Q: The target is a phage protein from Methanomicrobiales.

Target sequence: MLKPGSNDKKYYLTFTEDELEELLYHAEELVECFGLNDRIRKYKGKRPIGLYCWDIEALYEVYSHILKSDYEGLYKDKESPCCLAMQSLVNKLKKHMDLAFSDY

Starting minibinder: PSEATKKELKKIKKGFKELYDNAENMTEAELKAKVEEMKKGTSEELLGLFLIFAKQLMKYYNFSLAQKANQ

In silico complex, binder last:
């Protein structure tokens, strides 16, 4: 497991209630990469969660693929509340990932 | 979602968890060989997600090596 406290910058993200619902619903599908799975499953939602750039990238890659492939058939209706929330979540992850990597 | 897809995803995640747990005792070649073996058993439906997991594993492995070299 990576040790925090080197030159690694932590980014603090917040999520709406709808985004958090989607984040937590798919949390069991995360591979246990750097403890990310556990940190997401324990996240309560009201306070910012601290994530490293690799955490944000991993979330984006997994969640964007889930939305795009829709292998569970959850997002067929593009106007459904869950699909809109998932789109918002993925867009937020993309935005934060781009910001985190643009720092250098 | 089909029960077969759910079972396959569980298998894939378990396989990668085992590789994460054992990575410090493996060479890069051994790790890649195991990943290639797992890929052959992966359905077309889940191949995209599998490749994402493989990329994340290799980033983890290489980062862990760099950190140990700096200690």
């Amino acid at each position: 497991m990576l040790k925090p406290g080197s030159n690694d910058k932590k980014y603090y993200l917040t999520f709406t209630e709808d985004e958090l619902e989607e984040l937590l619903y798919h949390a069991e599908e995360l591979v246990e990469c750097f403890g990310l799975n556990d940190r997401i499953r324990k996240y309560k939602g009201k306070r910012p969660i601290g994530l490293y750039c690799w955490d944000i990238e991993a979330l984006y890659e997994v969640y964007s693929h889930i939305l795009k492939s829709d292998y569970e058939g959850l997002y067929k209706d593009k106007e459904s509340p869950c699909c809109l929330a998932m789109q918002s979540l993925v867009n937020k992850l993309k935005k934060h990932m781009d910001l985190a990597f643009s720092d250098y | 979602p089909s029960e077969a897809t759910k079972k396959e995803l569980k298998k894939i995640k378990k396989g990668f968890k085992e590789l994460y747990d054992n990575a410090e005792n493996m060479t890069e070649a051994e790790l890649k060989a195991k990943v290639e073996e797992m890929k052959k058993g992966t359905s077309e439906e889940l191949l995209g997600l599998f490749l994402i997991f493989a990329k994340q594993l290799m980033k983890y492995y290489n980062f862990s090596l760099a950190q140990k070299a700096n200690q």

All structures and binding effects here are computed, so experiments might show something different.

Is predicted binding lower or higher after p.Phe63Pro in the binder's third helix?

A: Neither; it is essentially the same, and the starting design remains the parent, the best design so far. Proline rests against target Leu2, as phenylalanine does. The pose shifts, and binder Tyr60 picks up contact with target Cys33 and hydrogen bonds to the backbones of Leu2 and Trp54. These may offset proline's usual cost in a helix.

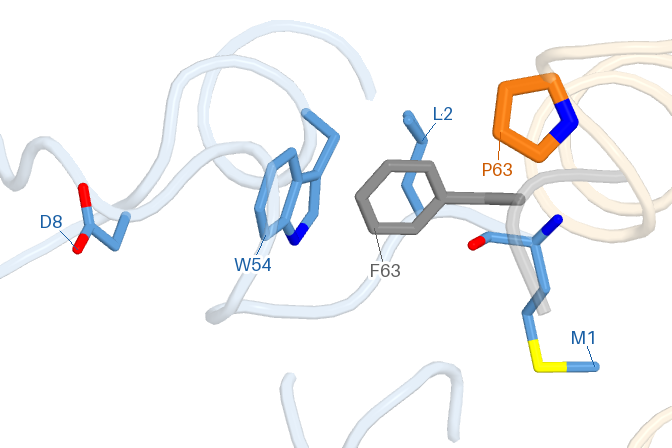
Binder p.Phe63Pro near target Met1, Leu2 and Trp54, with the old side chain gray, the new one orange and target residues blue. Each close-up shows one of several predicted models, with close polar atoms joined by dashes; the text counts only contacts that most of the models share.

Q: Does the p.Lys55Glu variant, also in helix 3, hold onto the target as well as the parent?

A: Yes, about as well in the model, so the parent stays. A salt bridge to target Glu61 gives way to neighboring negative charges. That would normally hurt, suggesting this bridge contributes little.

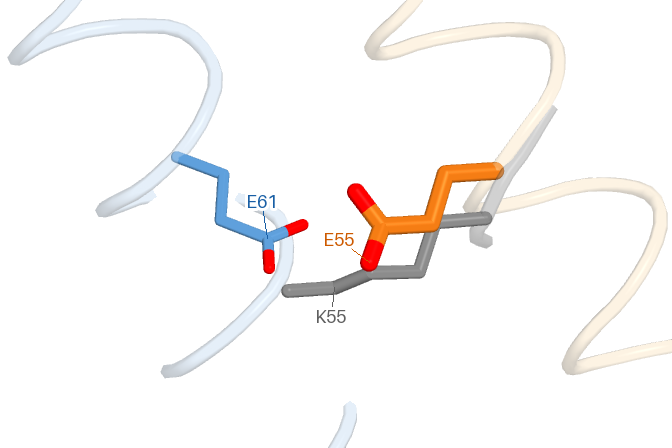
Binder p.Lys55Glu beside target Glu61.

Q: How does p.Gly48Asn, earlier in that helix, compare with the parent?

A: It is predicted to bind more weakly and is dropped. Glycine only grazes target His65, and with asparagine the complex cannot be placed reliably. There may be little room for a side chain here.

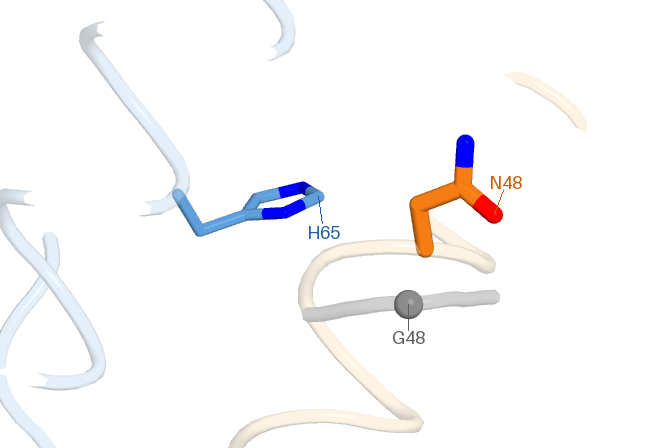
Binder p.Gly48Asn beside target His65.

Q: What would you expect p.Leu49Tyr, next door, to do to binding?

A: Probably weaken it, so leucine stays. Leu49 lies against target His65 and Tyr71, with a backbone hydrogen bond to His65. The tyrosine variant has no dependable modelled arrangement, leaving the cause unclear.

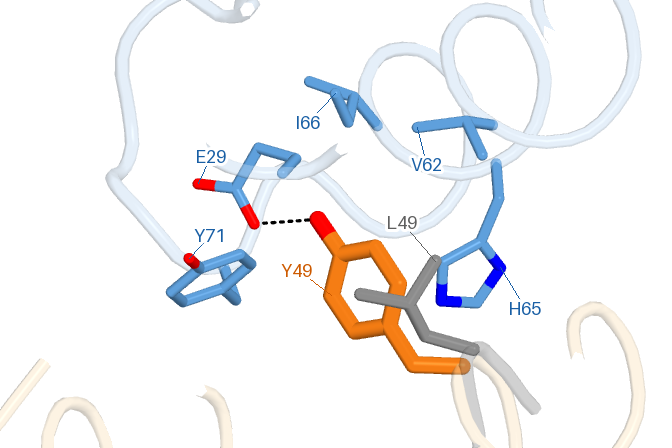
Binder p.Leu49Tyr near target Val62, His65 and Tyr71.

Q: Is p.Phe53Thr, in the middle of helix 3, a stronger binder than the parent?

A: No, it is predicted to be equivalent and is not kept. The smaller threonine still touches target Val31, while binder Leu49 gains contact with target Glu29 and Val62, and binder Tyr20 with target Glu32. The phenyl ring appears dispensable.

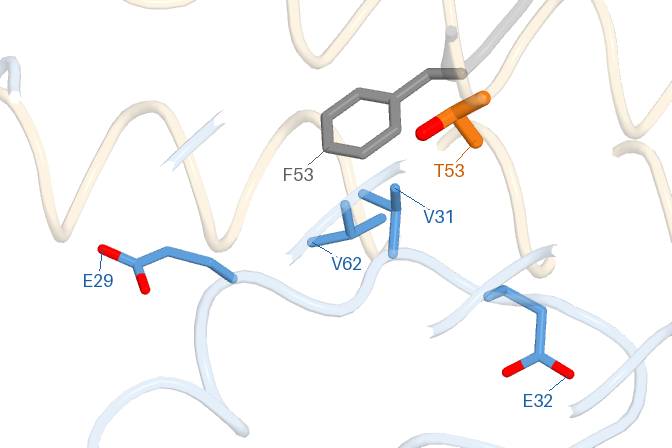
Binder p.Phe53Thr near target Glu29, Val31 and Val62.

Q: In which direction does p.Leu49Trp push binding?

A: Predicted binding stays put, as does the parent. Tryptophan gives up leucine's hydrogen bond and its contact with target Tyr71, but spreads across target Glu29, Val62, His65 and Ile66, apparently an even trade. Since this larger ring is tolerated, bulk alone cannot explain the tyrosine result.

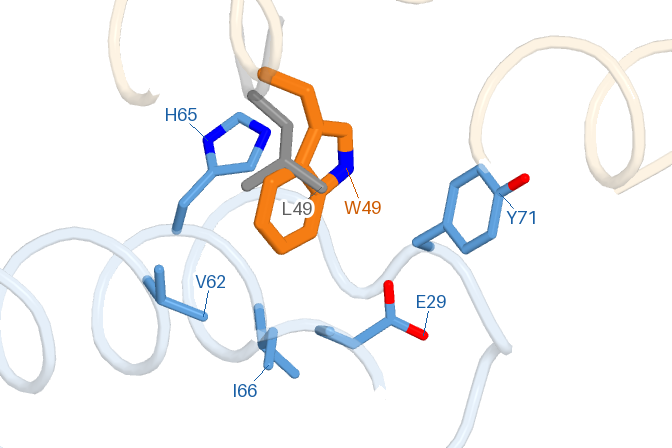
Binder p.Leu49Trp among target Glu29, Val62, His65, Ile66 and Tyr71.

Q: Is binding lower or higher after p.Gln67Leu, near the end of helix 3?

A: Neither, by the prediction, so glutamine stays. It only brushes target Leu2 and Lys3, whereas leucine settles against Lys3, and binder Phe63 gains contact with target Met1 and Phe34. The added packing brings no clear benefit.

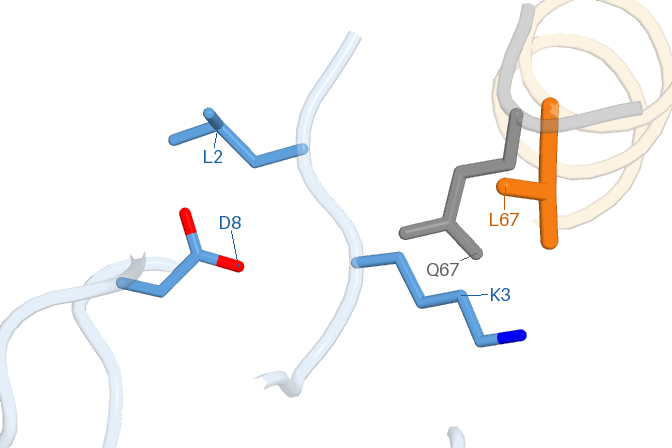
Binder p.Gln67Leu near target Leu2 and Lys3.

Q: Does the p.Phe53Tyr variant hold on as well as the parent?

A: Yes, and far better in the model, so it becomes the parent. The ring keeps its contact with target Val31 and now also meets Glu29, hydrogen bonding to its backbone. The added hydroxyl plausibly supplies a well-placed polar anchor that neither phenylalanine nor the short threonine offers. Binder Lys13 also trades a hydrogen bond to target Glu28's backbone for a salt bridge with Glu29, although binder Asp21 comes close to the similarly charged target Glu32.

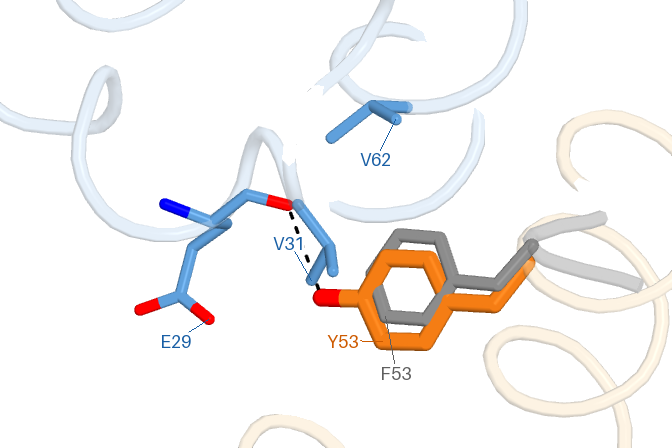
Binder p.Phe53Tyr near target Glu29, Val31 and Val62.

Q: How does p.Gln56Arg, a helical turn further on, compare with this parent?

A: It is predicted to bind much more weakly and is discarded. Glutamine hydrogen bonds to target Glu61 and the backbone of Ala58; arginine merely leans on Ala58. Despite the acidic surroundings, the site seems to suit a compact amide better than a long, positive side chain.

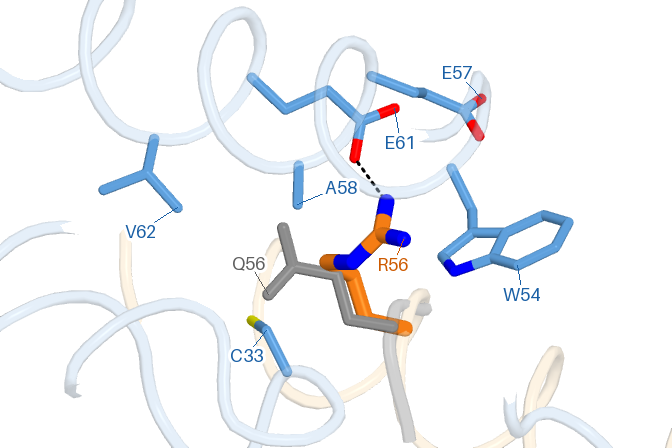
Binder p.Gln56Arg near target Glu57, Ala58 and Glu61.

Q: What would you expect from p.Phe16Lys, in the binder's first helix?

A: Probably much weaker binding, so phenylalanine stays. It makes only glancing contact with target Val31, while lysine touches Val31 and hydrogen bonds to its backbone. However, binder Tyr20 loses target Val31 and binder Phe63 loses target Phe34. The ring may support the binder's own packing, where a charge would fit poorly.

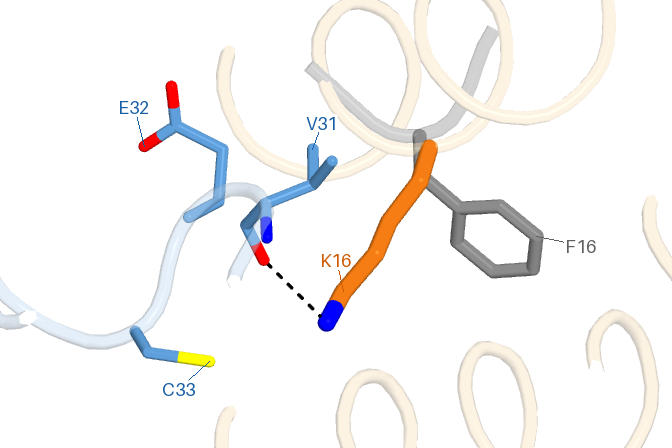
Binder p.Phe16Lys near target Val31, Glu32 and Cys33.

Q: Is p.Tyr53Trp a stronger binder than the parent?

A: No, it is predicted to be far weaker, and Tyr53 is retained. Tryptophan keeps the hydrogen bond to target Glu29's backbone and the packing against Glu29 and Val31, so local contacts do not explain the drop. Binder Phe63 loses target Leu2, hinting that the bigger ring changes how the helix sits.

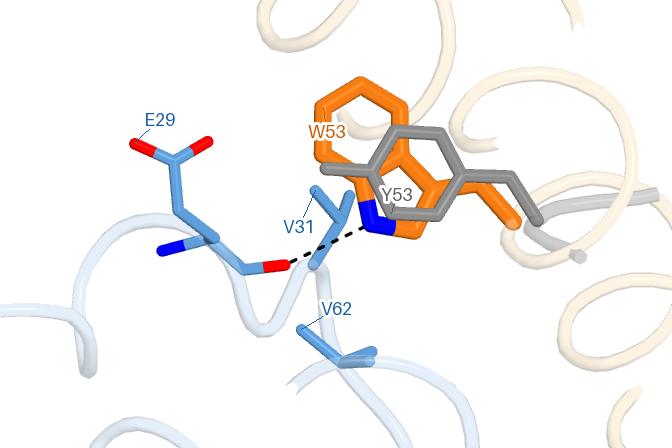
Binder p.Tyr53Trp near target Glu29, Val31 and Val62.

Q: In which direction does p.Leu9Ile, in helix 1, push binding?

A: Sharply downward in the prediction, so leucine stays. Either side chain touches target Tyr71. Elsewhere, binder Gln56 loses its hydrogen bond to target Glu61, and binder Lys13 leaves target Val31 while regaining the backbone of Glu28. Isoleucine's branch close to the backbone may disturb the fit of the helices.

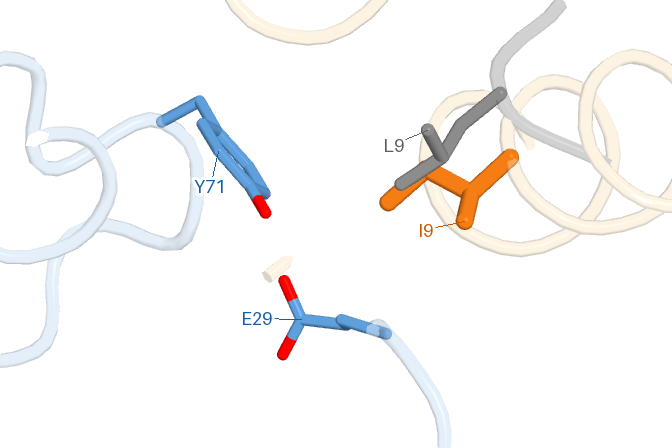
Binder p.Leu9Ile near target Glu29 and Tyr71.

Q: Is binding lower or higher after p.Pro1Leu, in the loop that opens the binder?

A: Lower, as computed, and the mutation is dropped. Proline rests on target Glu72; leucine keeps that contact and adds Tyr71. The contacts offer no explanation, though proline's rigidity might help.

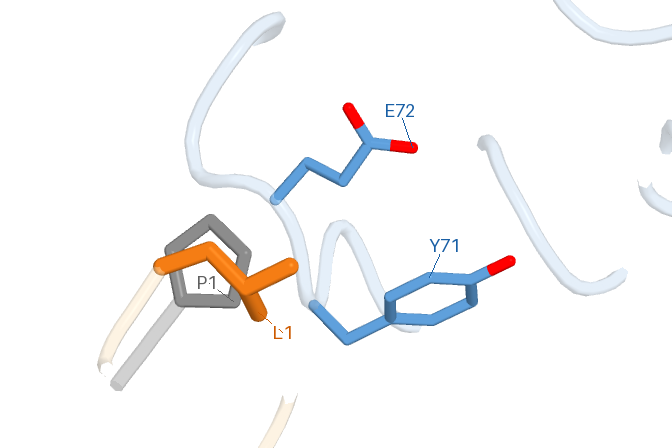
Binder p.Pro1Leu beside target Tyr71 and Glu72.

Q: Does the p.Leu9Tyr variant hold on as well as the parent?

A: No, it is predicted to hold on far less well, and the parent stands. Leucine fits against target Tyr71, but tyrosine yields no trustworthy binding pose. Together with the isoleucine result, this suggests a position sensitive to side-chain shape.

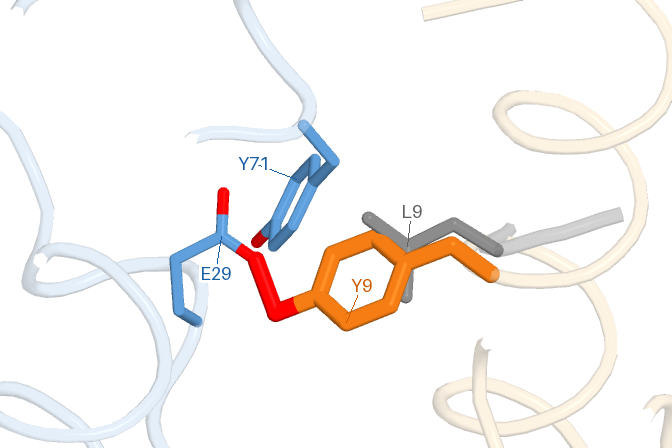
Binder p.Leu9Tyr near target Glu29 and Tyr71.

Q: How does p.Lys13Met, further along helix 1, compare with the parent?

A: Its predicted binding is much weaker, so lysine stays. Lys13 touches target Val31 and forms a salt bridge with Glu29. Methionine lies against Glu28, Glu29 and Val31 but has no charge, and nonpolar contact is probably a poor substitute on this acidic patch.

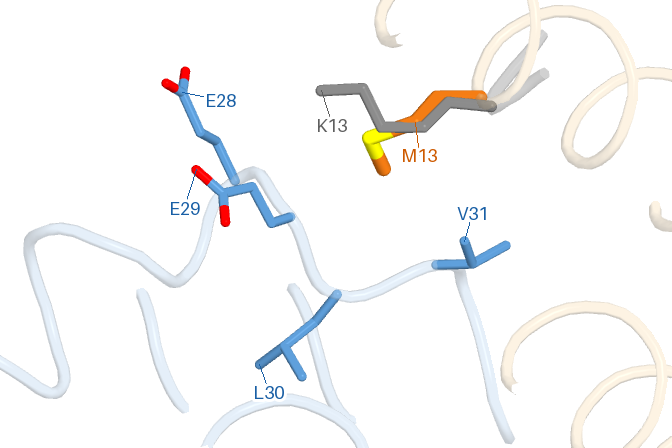
Binder p.Lys13Met near target Glu28, Glu29 and Val31.

Q: What would you expect p.Phe63Met to do to binding?

A: Probably strengthen it, and this variant becomes the parent. Methionine contacts target Leu2, Phe34 and Trp54, just as phenylalanine does, so the partners alone do not account for the gain. A flexible chain may fit this hydrophobic cluster better than a rigid ring.

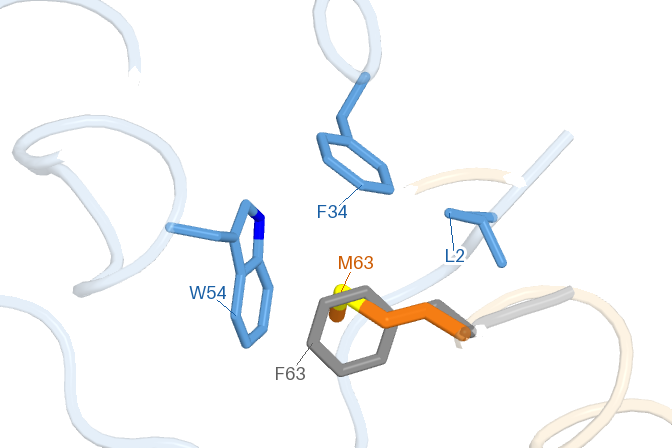
Binder p.Phe63Met among target Leu2, Phe34 and Trp54.

Q: Is p.Gln67Ile a stronger binder than the parent?

A: Yes, it is predicted to be stronger and is carried forward. Glutamine here touches target Leu2 and Lys3 and hydrogen bonds to the Lys3 backbone. Isoleucine gives up that bond but extends the packing to Pro4, while binder Tyr20, Ala23 and Tyr61 gain contact with target Met1. It may help seat the target's N-terminus. Leucine makes no difference on the earlier parent, so shape or context probably matters beyond hydrophobicity.

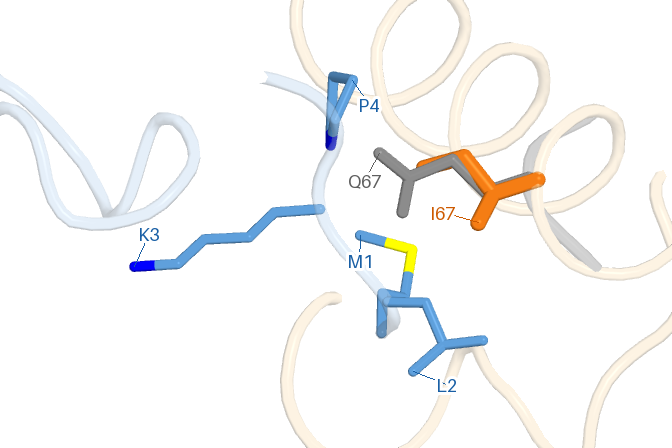
Binder p.Gln67Ile near target Met1, Leu2, Lys3 and Pro4.

Q: In which direction does p.Tyr20His, in helix 1, push binding?

A: Steeply downward in the model, so tyrosine stays. Tyr20 spans target Met1, Val31 and Glu32, whereas histidine keeps only Glu32. Binder Ala23 and Tyr61 also lose target Met1, and binder Met63 loses target Pro4. The smaller, more polar ring seems unable to hold this nonpolar patch together.

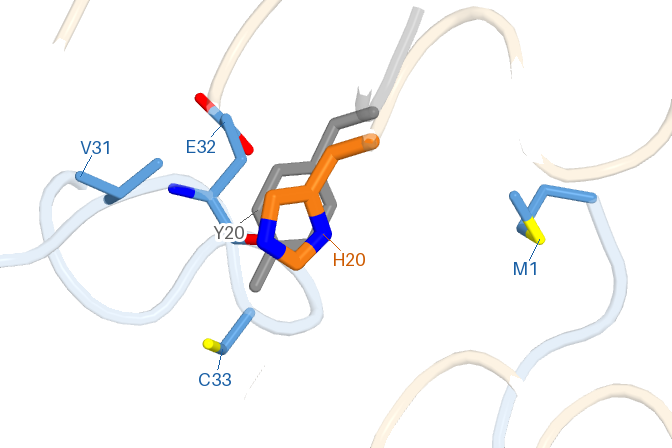
Binder p.Tyr20His near target Met1, Val31 and Glu32.

Q: Which design is best overall?

A: The one combining p.Phe53Tyr, p.Phe63Met and p.Gln67Ile. It is predicted to bind far better than the starting design, with a confidently modelled interface.

Final sequence: PSEATKKELKKIKKGFKELYDNAENMTEAELKAKVEEMKKGTSEELLGLFLIYAKQLMKYYNMSLAIKANQ

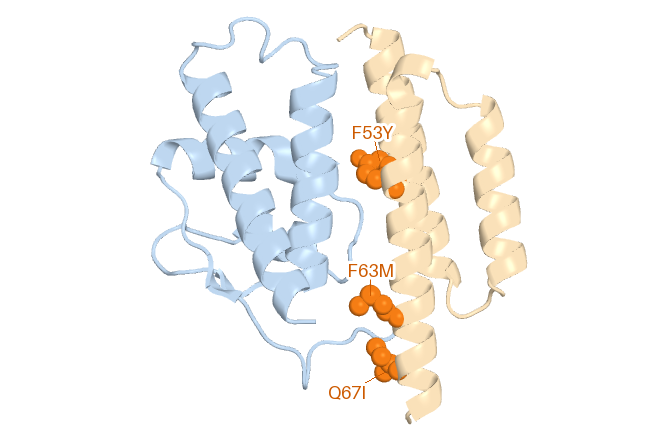
The final complex, with the target pale blue, the binder pale orange and side chains that differ from the start as orange spheres.

Q: What does this target want from a binder?

A: The predictions favor tyrosine at binder position 53, lying against target Val31 and bonding to the Glu29 backbone. They also favor a positive Lys13 facing target Glu29, and Gln56's neutral amide beside target Glu61. Around the target's N-terminus they favor nonpolar packing: binder Met63 against target Pro4, Phe34 and Trp54, binder Ile67 along target Leu2 to Pro4, and binder Tyr20 linking target Met1 with Val31.

Binder Pro1, Leu9, Phe16 and Gly48 look best left alone, while position 55 tolerates charge reversal and position 49 accepts tryptophan but not tyrosine. The predictions argue against reshaping Leu9, putting lysine at 16, neutralizing Lys13, shrinking Tyr20, or enlarging 53 to tryptophan or 56 to arginine. Fit appears to matter more than simply adding contacts.